Side-chain replacements in a minibinder against a bAvd-like protein

The target was a bAvd-like domain-containing protein from the Patescibacteria group.

Target sequence: MEKEKPNKDSFQETPIIYHLSMLYENARQAIRSFPKHERYSLGEKIERLILESIELAVSANIATKYERENYLIRLGAKIDVLKIIFRLALGAKFIEFSKYLGTEKQLLELGKMTGGWLRFCRAHS

Starting binder sequence: MSELEKKLLELIRNGASEEEFQEFAENDAKDNSELQALVSIIYRFKEEGYDTEEGTKKFLEEEEQ

Predicted structure:
Amino acid sequence: MEKEKPNKDSFQETPIIYHLSMLYENARQAIRSFPKHERYSLGEKIERLILESIELAVSANIATKYERENYLIRLGAKIDVLKIIFRLALGAKFIEFSKYLGTEKQLLELGKMTGGWLRFCRAHS
Amino acid sequence: MSELEKKLLELIRNGASEEEFQEFAENDAKDNSELQALVSIIYRFKEEGYDTEEGTKKFLEEEEQ
């Protein structure tokens, strides 16, 4: 039986998964202020993107180094889409600025962590 | 609330220019990437007419754990 233990050449990924989990909780609170119809459309999309991002982060963690870069590129793309969607939510006044500021800061941090992990993978491939 | 966070709020309250925000980010918050990110977000939305002072104050107070 082979366990896919953490690859010691890989970036420490635990902060990314932790921060995605925190983003999920904060996003759900922000979505509660959405108009009811928007919770089932834009809100549901936000939640799904975050859960998919968690899946990608987990996959990148256990991946071989050939596969890891692709997972990280996809994760970065979903983080970028989330930034756009939250900006749209703010402009439509679905959330107030204080909630937007919190989620945007989290997304910038996640982008930095994902980019750092991607650079590490490329430098050690 | 840290002294740097208080200074950021004063800049917002006083209607600081883009240059003043950039000077804060580059000098006072030189080693603080979180405040640098907040400055970039806050200034952009201040120019779009959002009430950034109350929202930023609320965010910073909630960050104190």

All structures and changes in binding described here are the predictions of a computational model, not experimental observations.

(1) The first binder mutant, p.Phe45Tyr + p.Glu48Asp + p.Tyr50Leu, was predicted to be deleterious. It added a hydroxyl and shortened an acid in helix 3, and removed a ring from the following loop. Neither it nor the starting design could be placed reliably on the target, so contacts offered no explanation.

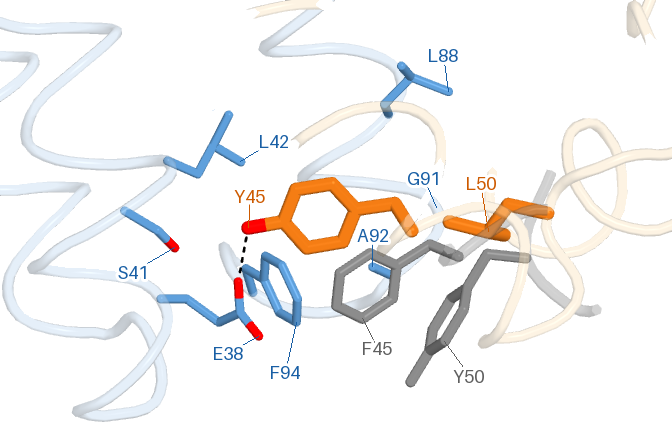
Replacements p.Phe45Tyr + p.Tyr50Leu near target Leu88, Gly91 and Phe94, with the old binder overlaid on the new pose, old side chains gray, new ones orange and target residues blue. Dashes in these pictures mark polar contacts in a single prediction; some don't hold up in repeat predictions, and the text doesn't count them.

(2) With p.Glu34Phe + p.Leu38Val + p.Phe45Ile, predicted affinity fell. Helix 3 traded an acid for an aromatic ring and took on two β-branched residues, which generally favor helices less. The binding mode remained uncertain, and the starting design stayed the current lead.

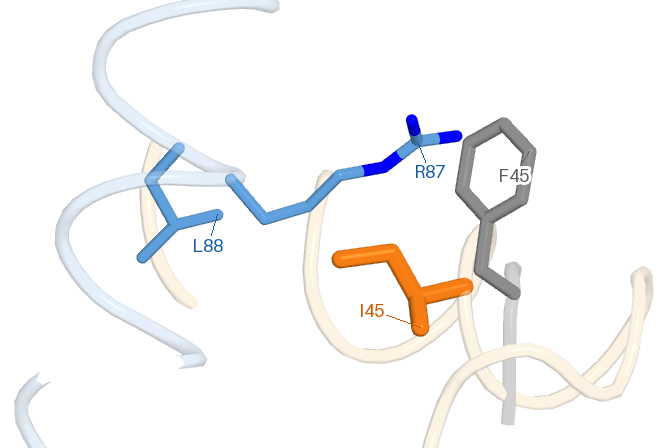
Replacement p.Phe45Ile near target Arg87 and Leu88, with the old binder overlaid on the new pose.

(3) The combination p.Glu34Asn + p.Ala37Pro + p.Phe45Trp gave a predicted loss. Proline lacks the backbone NH that a helix uses for hydrogen bonding and may have disturbed helix 3, but its effect could not be separated from the other two. No dependable pose emerged.

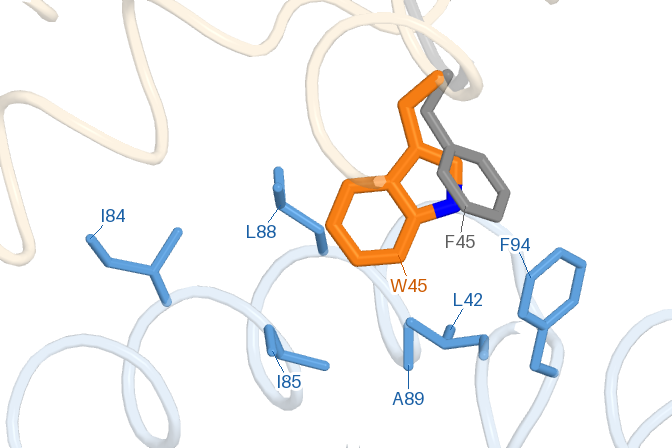
Replacement p.Phe45Trp near target Ile84, Leu88 and Phe94, with the old binder overlaid on the new pose.

(4) The single replacement p.Thr52Val was predicted to be neutral. Exchanging a hydroxyl for a methyl kept the shape of this helix 4 side chain, and Val52 was modelled against target Phe97, where the current lead had no assignable contact. That nonpolar pairing apparently added little, and it was not retained.

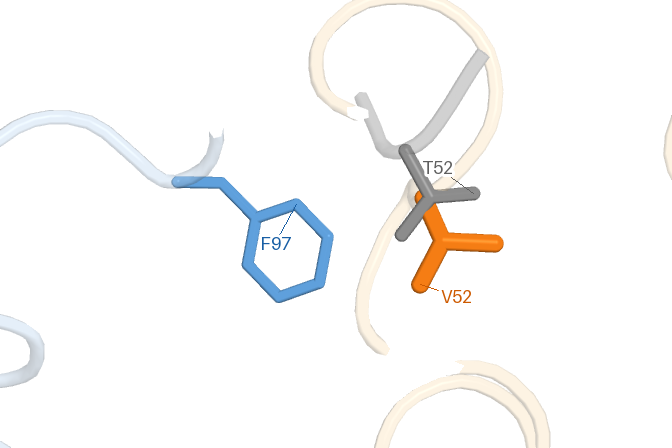
Replacement p.Thr52Val beside target Phe97.

(5) Predicted affinity fell with p.Ala37Gly. Glycine removed a methyl group and made the backbone of helix 3 more flexible, either of which could have been costly. With no settled pose before or after, the cause remained open.

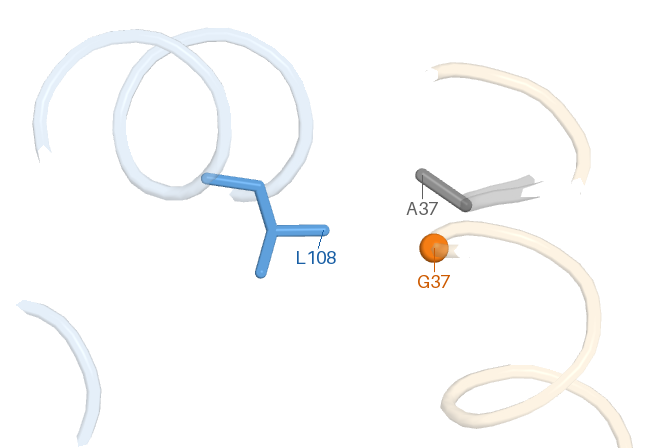
Replacement p.Ala37Gly near target Leu108.

(6) Mutant p.Leu4Ile + p.Phe21Leu + p.Tyr50Phe was predicted to be deleterious. It altered hydrophobic residues in helices 1 and 2 and took the hydroxyl off the loop tyrosine. Its position on the target was too uncertain to trace the loss to any contact.

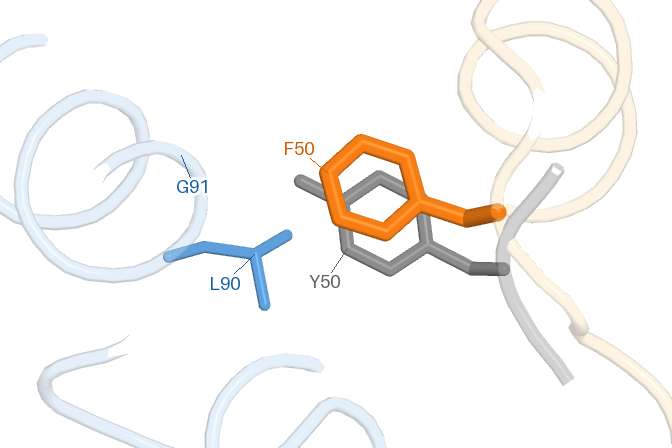
Replacement p.Tyr50Phe near target Leu90 and Gly91.

(7) A predicted loss followed p.Ile42Leu + p.Tyr50Glu + p.Glu63Trp. The replacements moved a branch point in helix 3, made the loop more acidic and put a bulky ring in helix 4. Again there were no trustworthy contacts to compare.

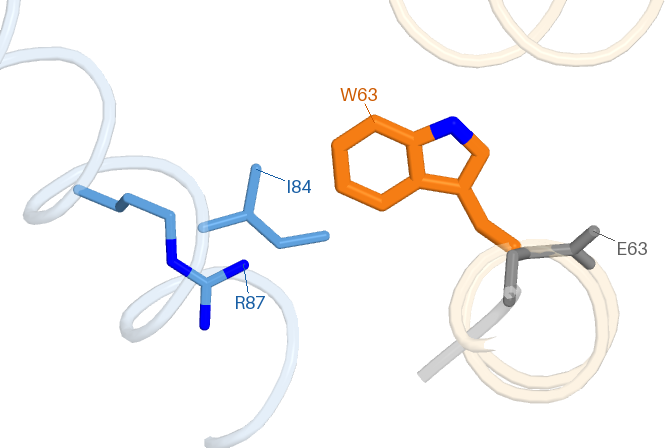
Replacement p.Glu63Trp near target Ile84 and Arg87, with the old binder overlaid on the new pose.

(8) On its own, p.Phe45Gly lowered predicted affinity. The pose was still unresolved, so contacts did not account for the result. Removing the whole side chain may have cost nonpolar surface, helix stability or both.

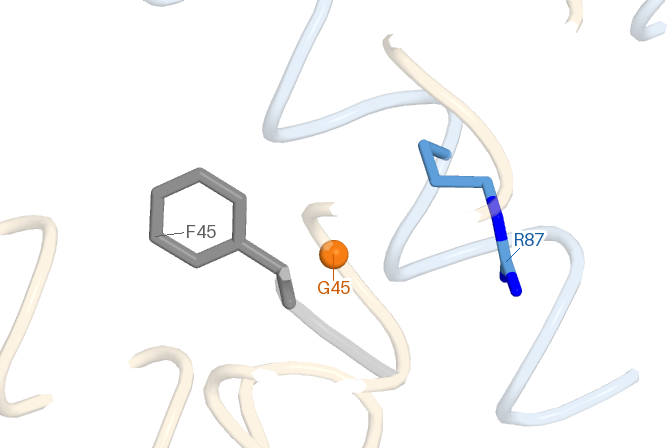
Replacement p.Phe45Gly near target Arg87, with the old binder overlaid on the new pose.

(9) For p.Arg44Asp + p.Gly55His + p.Phe59Trp, the prediction was deleterious. A charge was reversed in helix 3 and two positions in helix 4 grew larger. No convincing complex was obtained to show which change mattered.

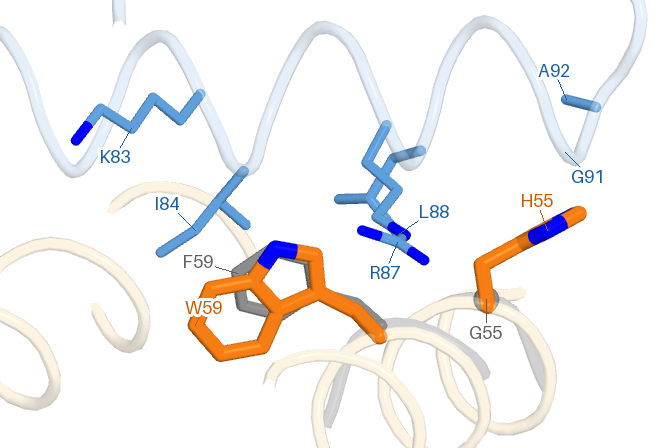
Replacements p.Gly55His + p.Phe59Trp near target Ile84, Arg87 and Leu88, with the old binder overlaid on the new pose.

(10) Mutant p.Ser33Thr + p.Arg44Glu + p.Phe45Leu was predicted to be neutral. Helix 3 tolerated an added methyl, a charge reversal and an aliphatic residue in place of a ring, although opposing effects could have cancelled. The pose stayed ambiguous, and the starting design remained the current lead.

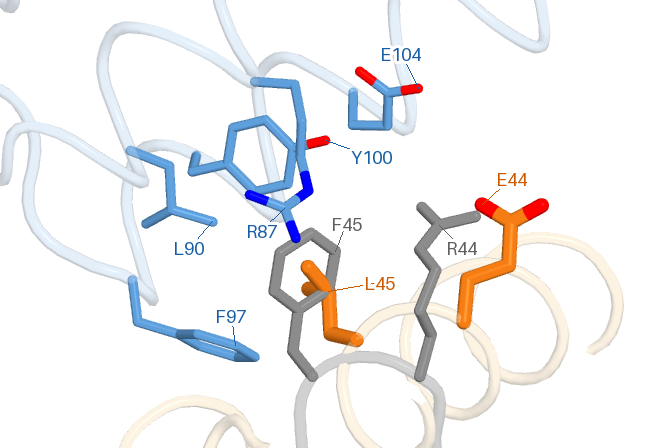
Replacements p.Arg44Glu + p.Phe45Leu near target Arg87, Phe97, Tyr100 and Glu104.

(11) The replacement p.Glu34Ser was predicted to be beneficial. Where the glutamate had no definable partner, Ser34 in helix 3 formed a hydrogen bond to target Lys105. Glutamate can also pair with lysine, so the advantage probably lay in how the short hydroxyl side chain fitted there. This mutant became the current lead.

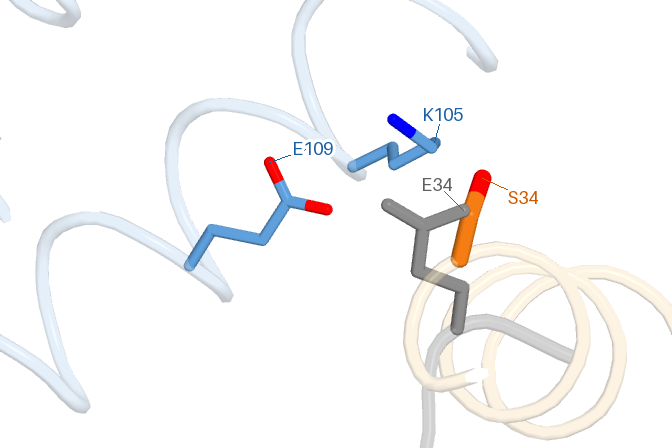
Replacement p.Glu34Ser beside target Lys105 and Glu109.

(12) A large predicted gain came with p.Gln22Lys + p.Leu38Ile + p.Ile42Val. Position 22, in helix 2, made no persistent target contact in either form, and Ile38 lay against target Leu101 and Lys105 as leucine had. Ile42 had only grazed target Leu101, whereas Val42 rested on both it and Phe97. Binder Tyr50 left target Phe97 and formed a hydrogen bond to Arg87, while salt bridges from binder Arg44 to target Glu104 and binder Glu48 to target Arg87 disappeared. Better nonpolar seating of helix 3 may have outweighed the lost ion pairs. All three replacements were carried forward, with none individually creditable.

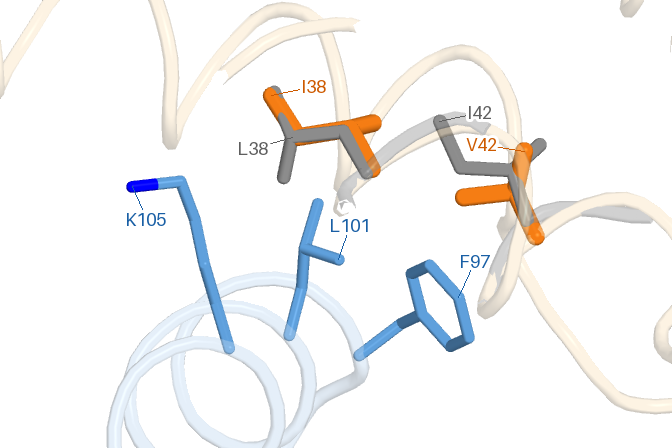
Replacements p.Leu38Ile + p.Ile42Val beside target Phe97, Leu101 and Lys105.

(13) Predicted affinity rose with p.Ala37Ile + p.Tyr43Ala + p.Phe45Ala. Ala37 had touched only target Lys105, and the longer isoleucine also reached Leu108. Position 43 had no lasting target contact before or after. Phe45 had spanned target Arg87, Leu90, Phe97 and Tyr100, of which alanine kept only Phe97. Binder Tyr50 lost its hydrogen bond, binder Lys58 lost its packing against target Glu96, and binder Arg44 came near the like-charged target Arg87. The added hydrophobic contact at 37 may have offset these apparent costs, but no mutant tested it alone. This design became the current lead.

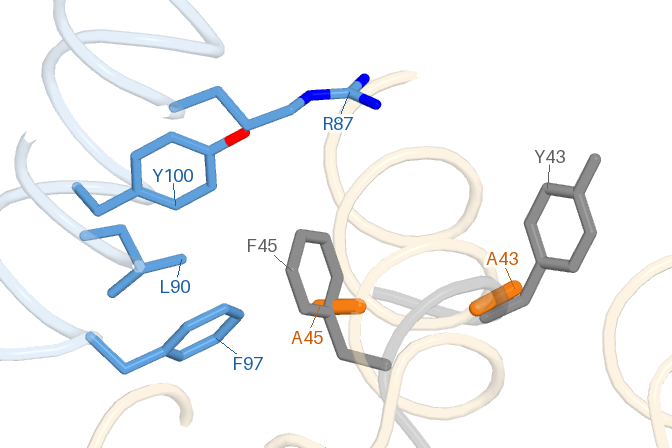
Replacements p.Tyr43Ala + p.Phe45Ala, with target Arg87, Leu90, Phe97 and Tyr100.

(14) Mutant p.Ser34Glu + p.Ile38Leu + p.Tyr50Ala was predicted to be strongly deleterious. In the current lead, Ser34 bonded to target Lys105, Ile38 lay on target Leu101 and Lys105, and Tyr50 covered target Leu90 and Gly91. After two reversions and removal of the ring, no reliable pose remained. Weakening both ends of the helix 3 contact at once was a plausible cause.

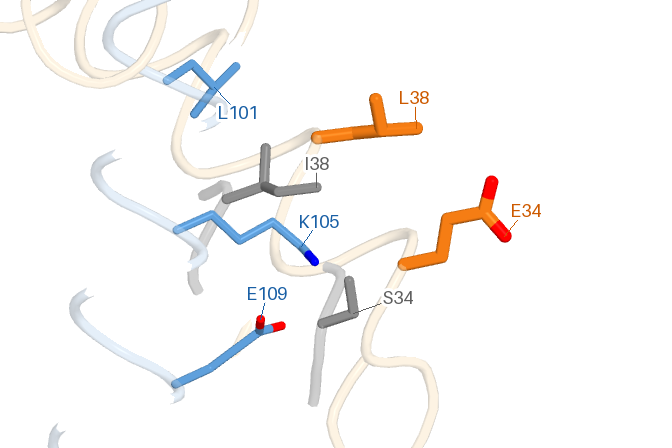
Replacements p.Ser34Glu + p.Ile38Leu near target Leu101, Lys105 and Glu109, with the mutant overlaid on the earlier design's pose.

(15) By itself, p.Tyr50Trp produced a large predicted loss. Tyrosine had lain across target Leu90 and Gly91, but tryptophan kept only Leu90, and the binder shifted. Glycine lets a ring approach the backbone closely, and the larger indole probably could not occupy that spot in the same way.

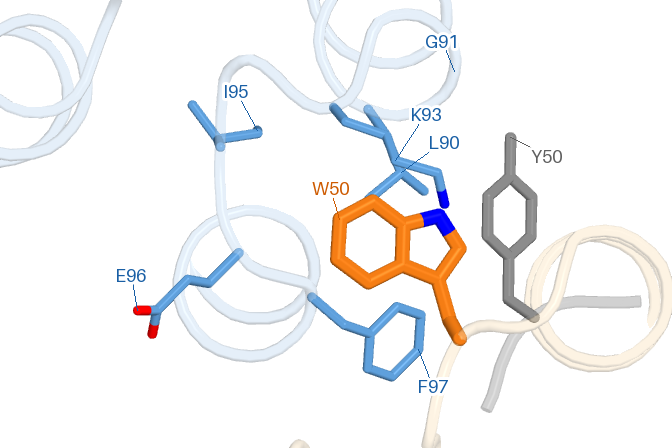
Replacement p.Tyr50Trp beside target Leu90, Gly91 and Phe97.

(16) Predicted affinity fell sharply with p.Ile41Val + p.Ala45Val + p.Phe59Leu. Ile41 had been central to the interface, touching target Tyr100, Leu101, Glu104, Lys105 and Leu108. Ala45 had met target Phe97, and Phe59 had covered target Leu101, Gly102 and Lys105. The mutant had no well-defined pose. Trimming two broadly engaged side chains while enlarging a small one probably spoiled the fit, although the effects were inseparable.

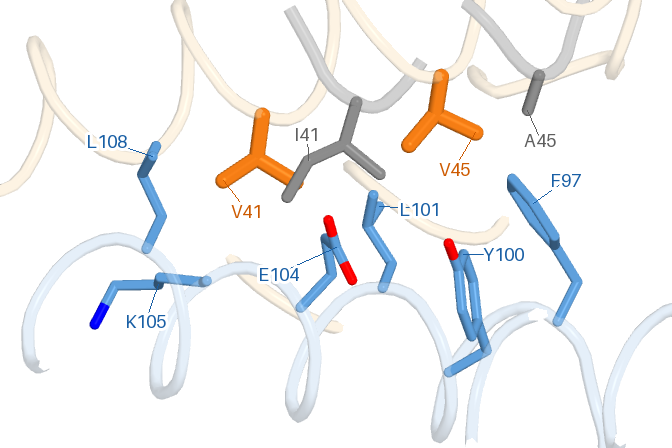
Replacements p.Ile41Val + p.Ala45Val near target Phe97, Tyr100, Leu101 and Leu108.

(17) The set p.Ile37Ser + p.Arg44Thr + p.Lys58Arg also gave a large predicted loss. Ile37 had contacted target Lys105 and Leu108, Arg44 had sat near target Arg87, and Lys58 had formed a salt bridge with target Glu96 while touching Ser98. The mutant could no longer be positioned with confidence. Because threonine removed a like-charge pairing and arginine kept the charge at 58, the small polar serine at a hydrophobic contact was the likeliest culprit, though not a proven one.

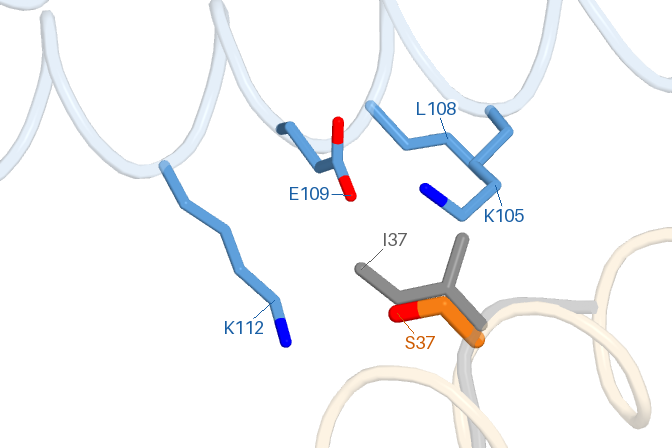
Replacement p.Ile37Ser near target Lys105 and Leu108, with the mutant overlaid on the earlier design's pose.

(18) The reversion p.Val42Ile was predicted to be neutral. Both residues leaned on target Phe97, and binder Phe59 picked up a contact with target Ser98. Position 42 apparently accepted either size in this background, which cautioned against crediting valine alone for the predicted gain of mutant 12. The current lead kept Val42.

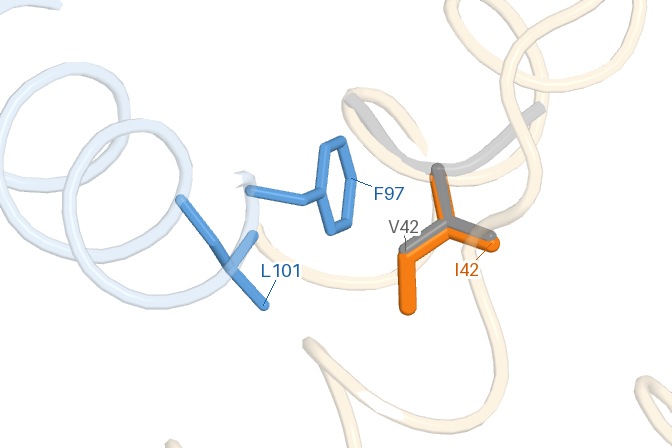
Replacement p.Val42Ile beside target Phe97 and Leu101.

(19) Mutant p.Arg44Ile + p.Ala45Ile + p.Phe59Leu was predicted to be strongly deleterious. Ile44 merely brushed target Arg87, ending the like-charge pairing, and Ile45 reached target Arg87 and Tyr100 as well as Phe97. Leu59 kept target Leu101 and Gly102 but lost Lys105. Binder Tyr50 gained contact with target Phe97, and binder Glu63 a salt bridge to target Lys105. These mostly favorable-looking changes did not explain the result. As in mutant 16, however, a β-branched residue at 45 had been combined with loss of the ring at 59.

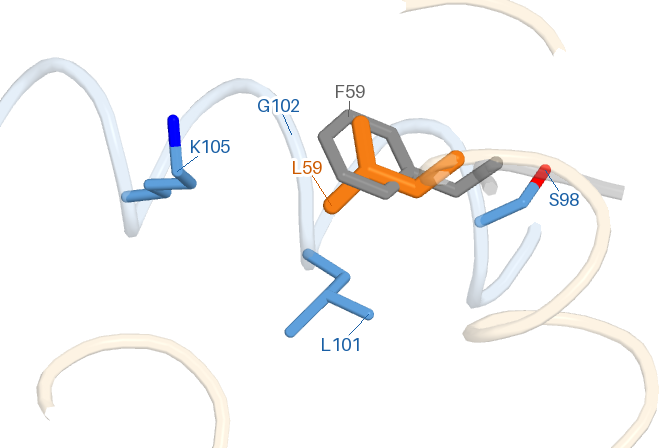
Replacement p.Phe59Leu beside target Ser98, Leu101, Gly102 and Lys105.

The best design was mutant 13, carrying p.Gln22Lys + p.Glu34Ser + p.Ala37Ile + p.Leu38Ile + p.Ile42Val + p.Tyr43Ala + p.Phe45Ala. It showed a large predicted gain over the start and had a confidently modelled interface.

Final binder sequence: MSELEKKLLELIRNGASEEEFKEFAENDAKDNSSLQIIVSIVARAKEEGYDTEEGTKKFLEEEEQ

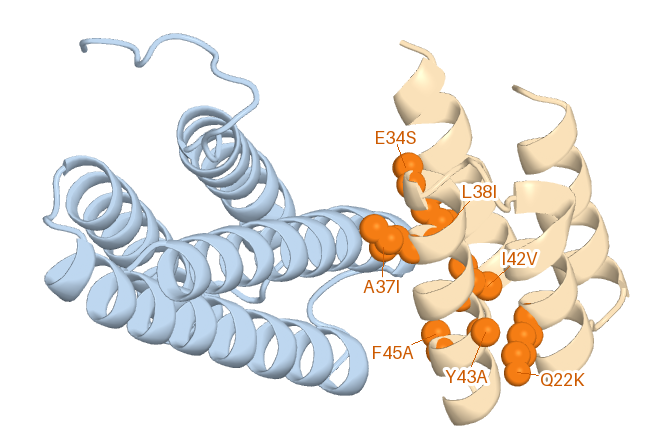
The final complex, with the target pale blue, the binder pale orange and side chains that differ from the start as orange spheres.

The predictions favored a binder that laid helices 3 and 4 over the target's helical patch of Phe97, Leu101, Lys105 and Leu108. In helix 3, this meant isoleucines at 37, 38 and 41, valine or isoleucine at 42, and alanine at 45, although only position 42 was varied alone in the final background. In helix 4, Phe59 covered target Leu101, Gly102 and Lys105, supported by Thr52 on target Phe97 and Thr56 on target Leu101. At the edges, the favored design had a small hydroxyl at 34 for target Lys105, tyrosine at 50 over target Leu90 and Gly91, and complementary charges, with Glu48 meeting target Arg87 and Lys58 meeting target Glu96.

The predictions argued against tryptophan at 50 and, in the starting background, glycine at 37 or 45. Less certainly, because the replacements came in groups, they disfavored shrinking the side chains at 37, 41, 50 or 59 and placing a β-branched residue at 45. Throughout, additional contacts or salt bridges were no guarantee of higher predicted affinity.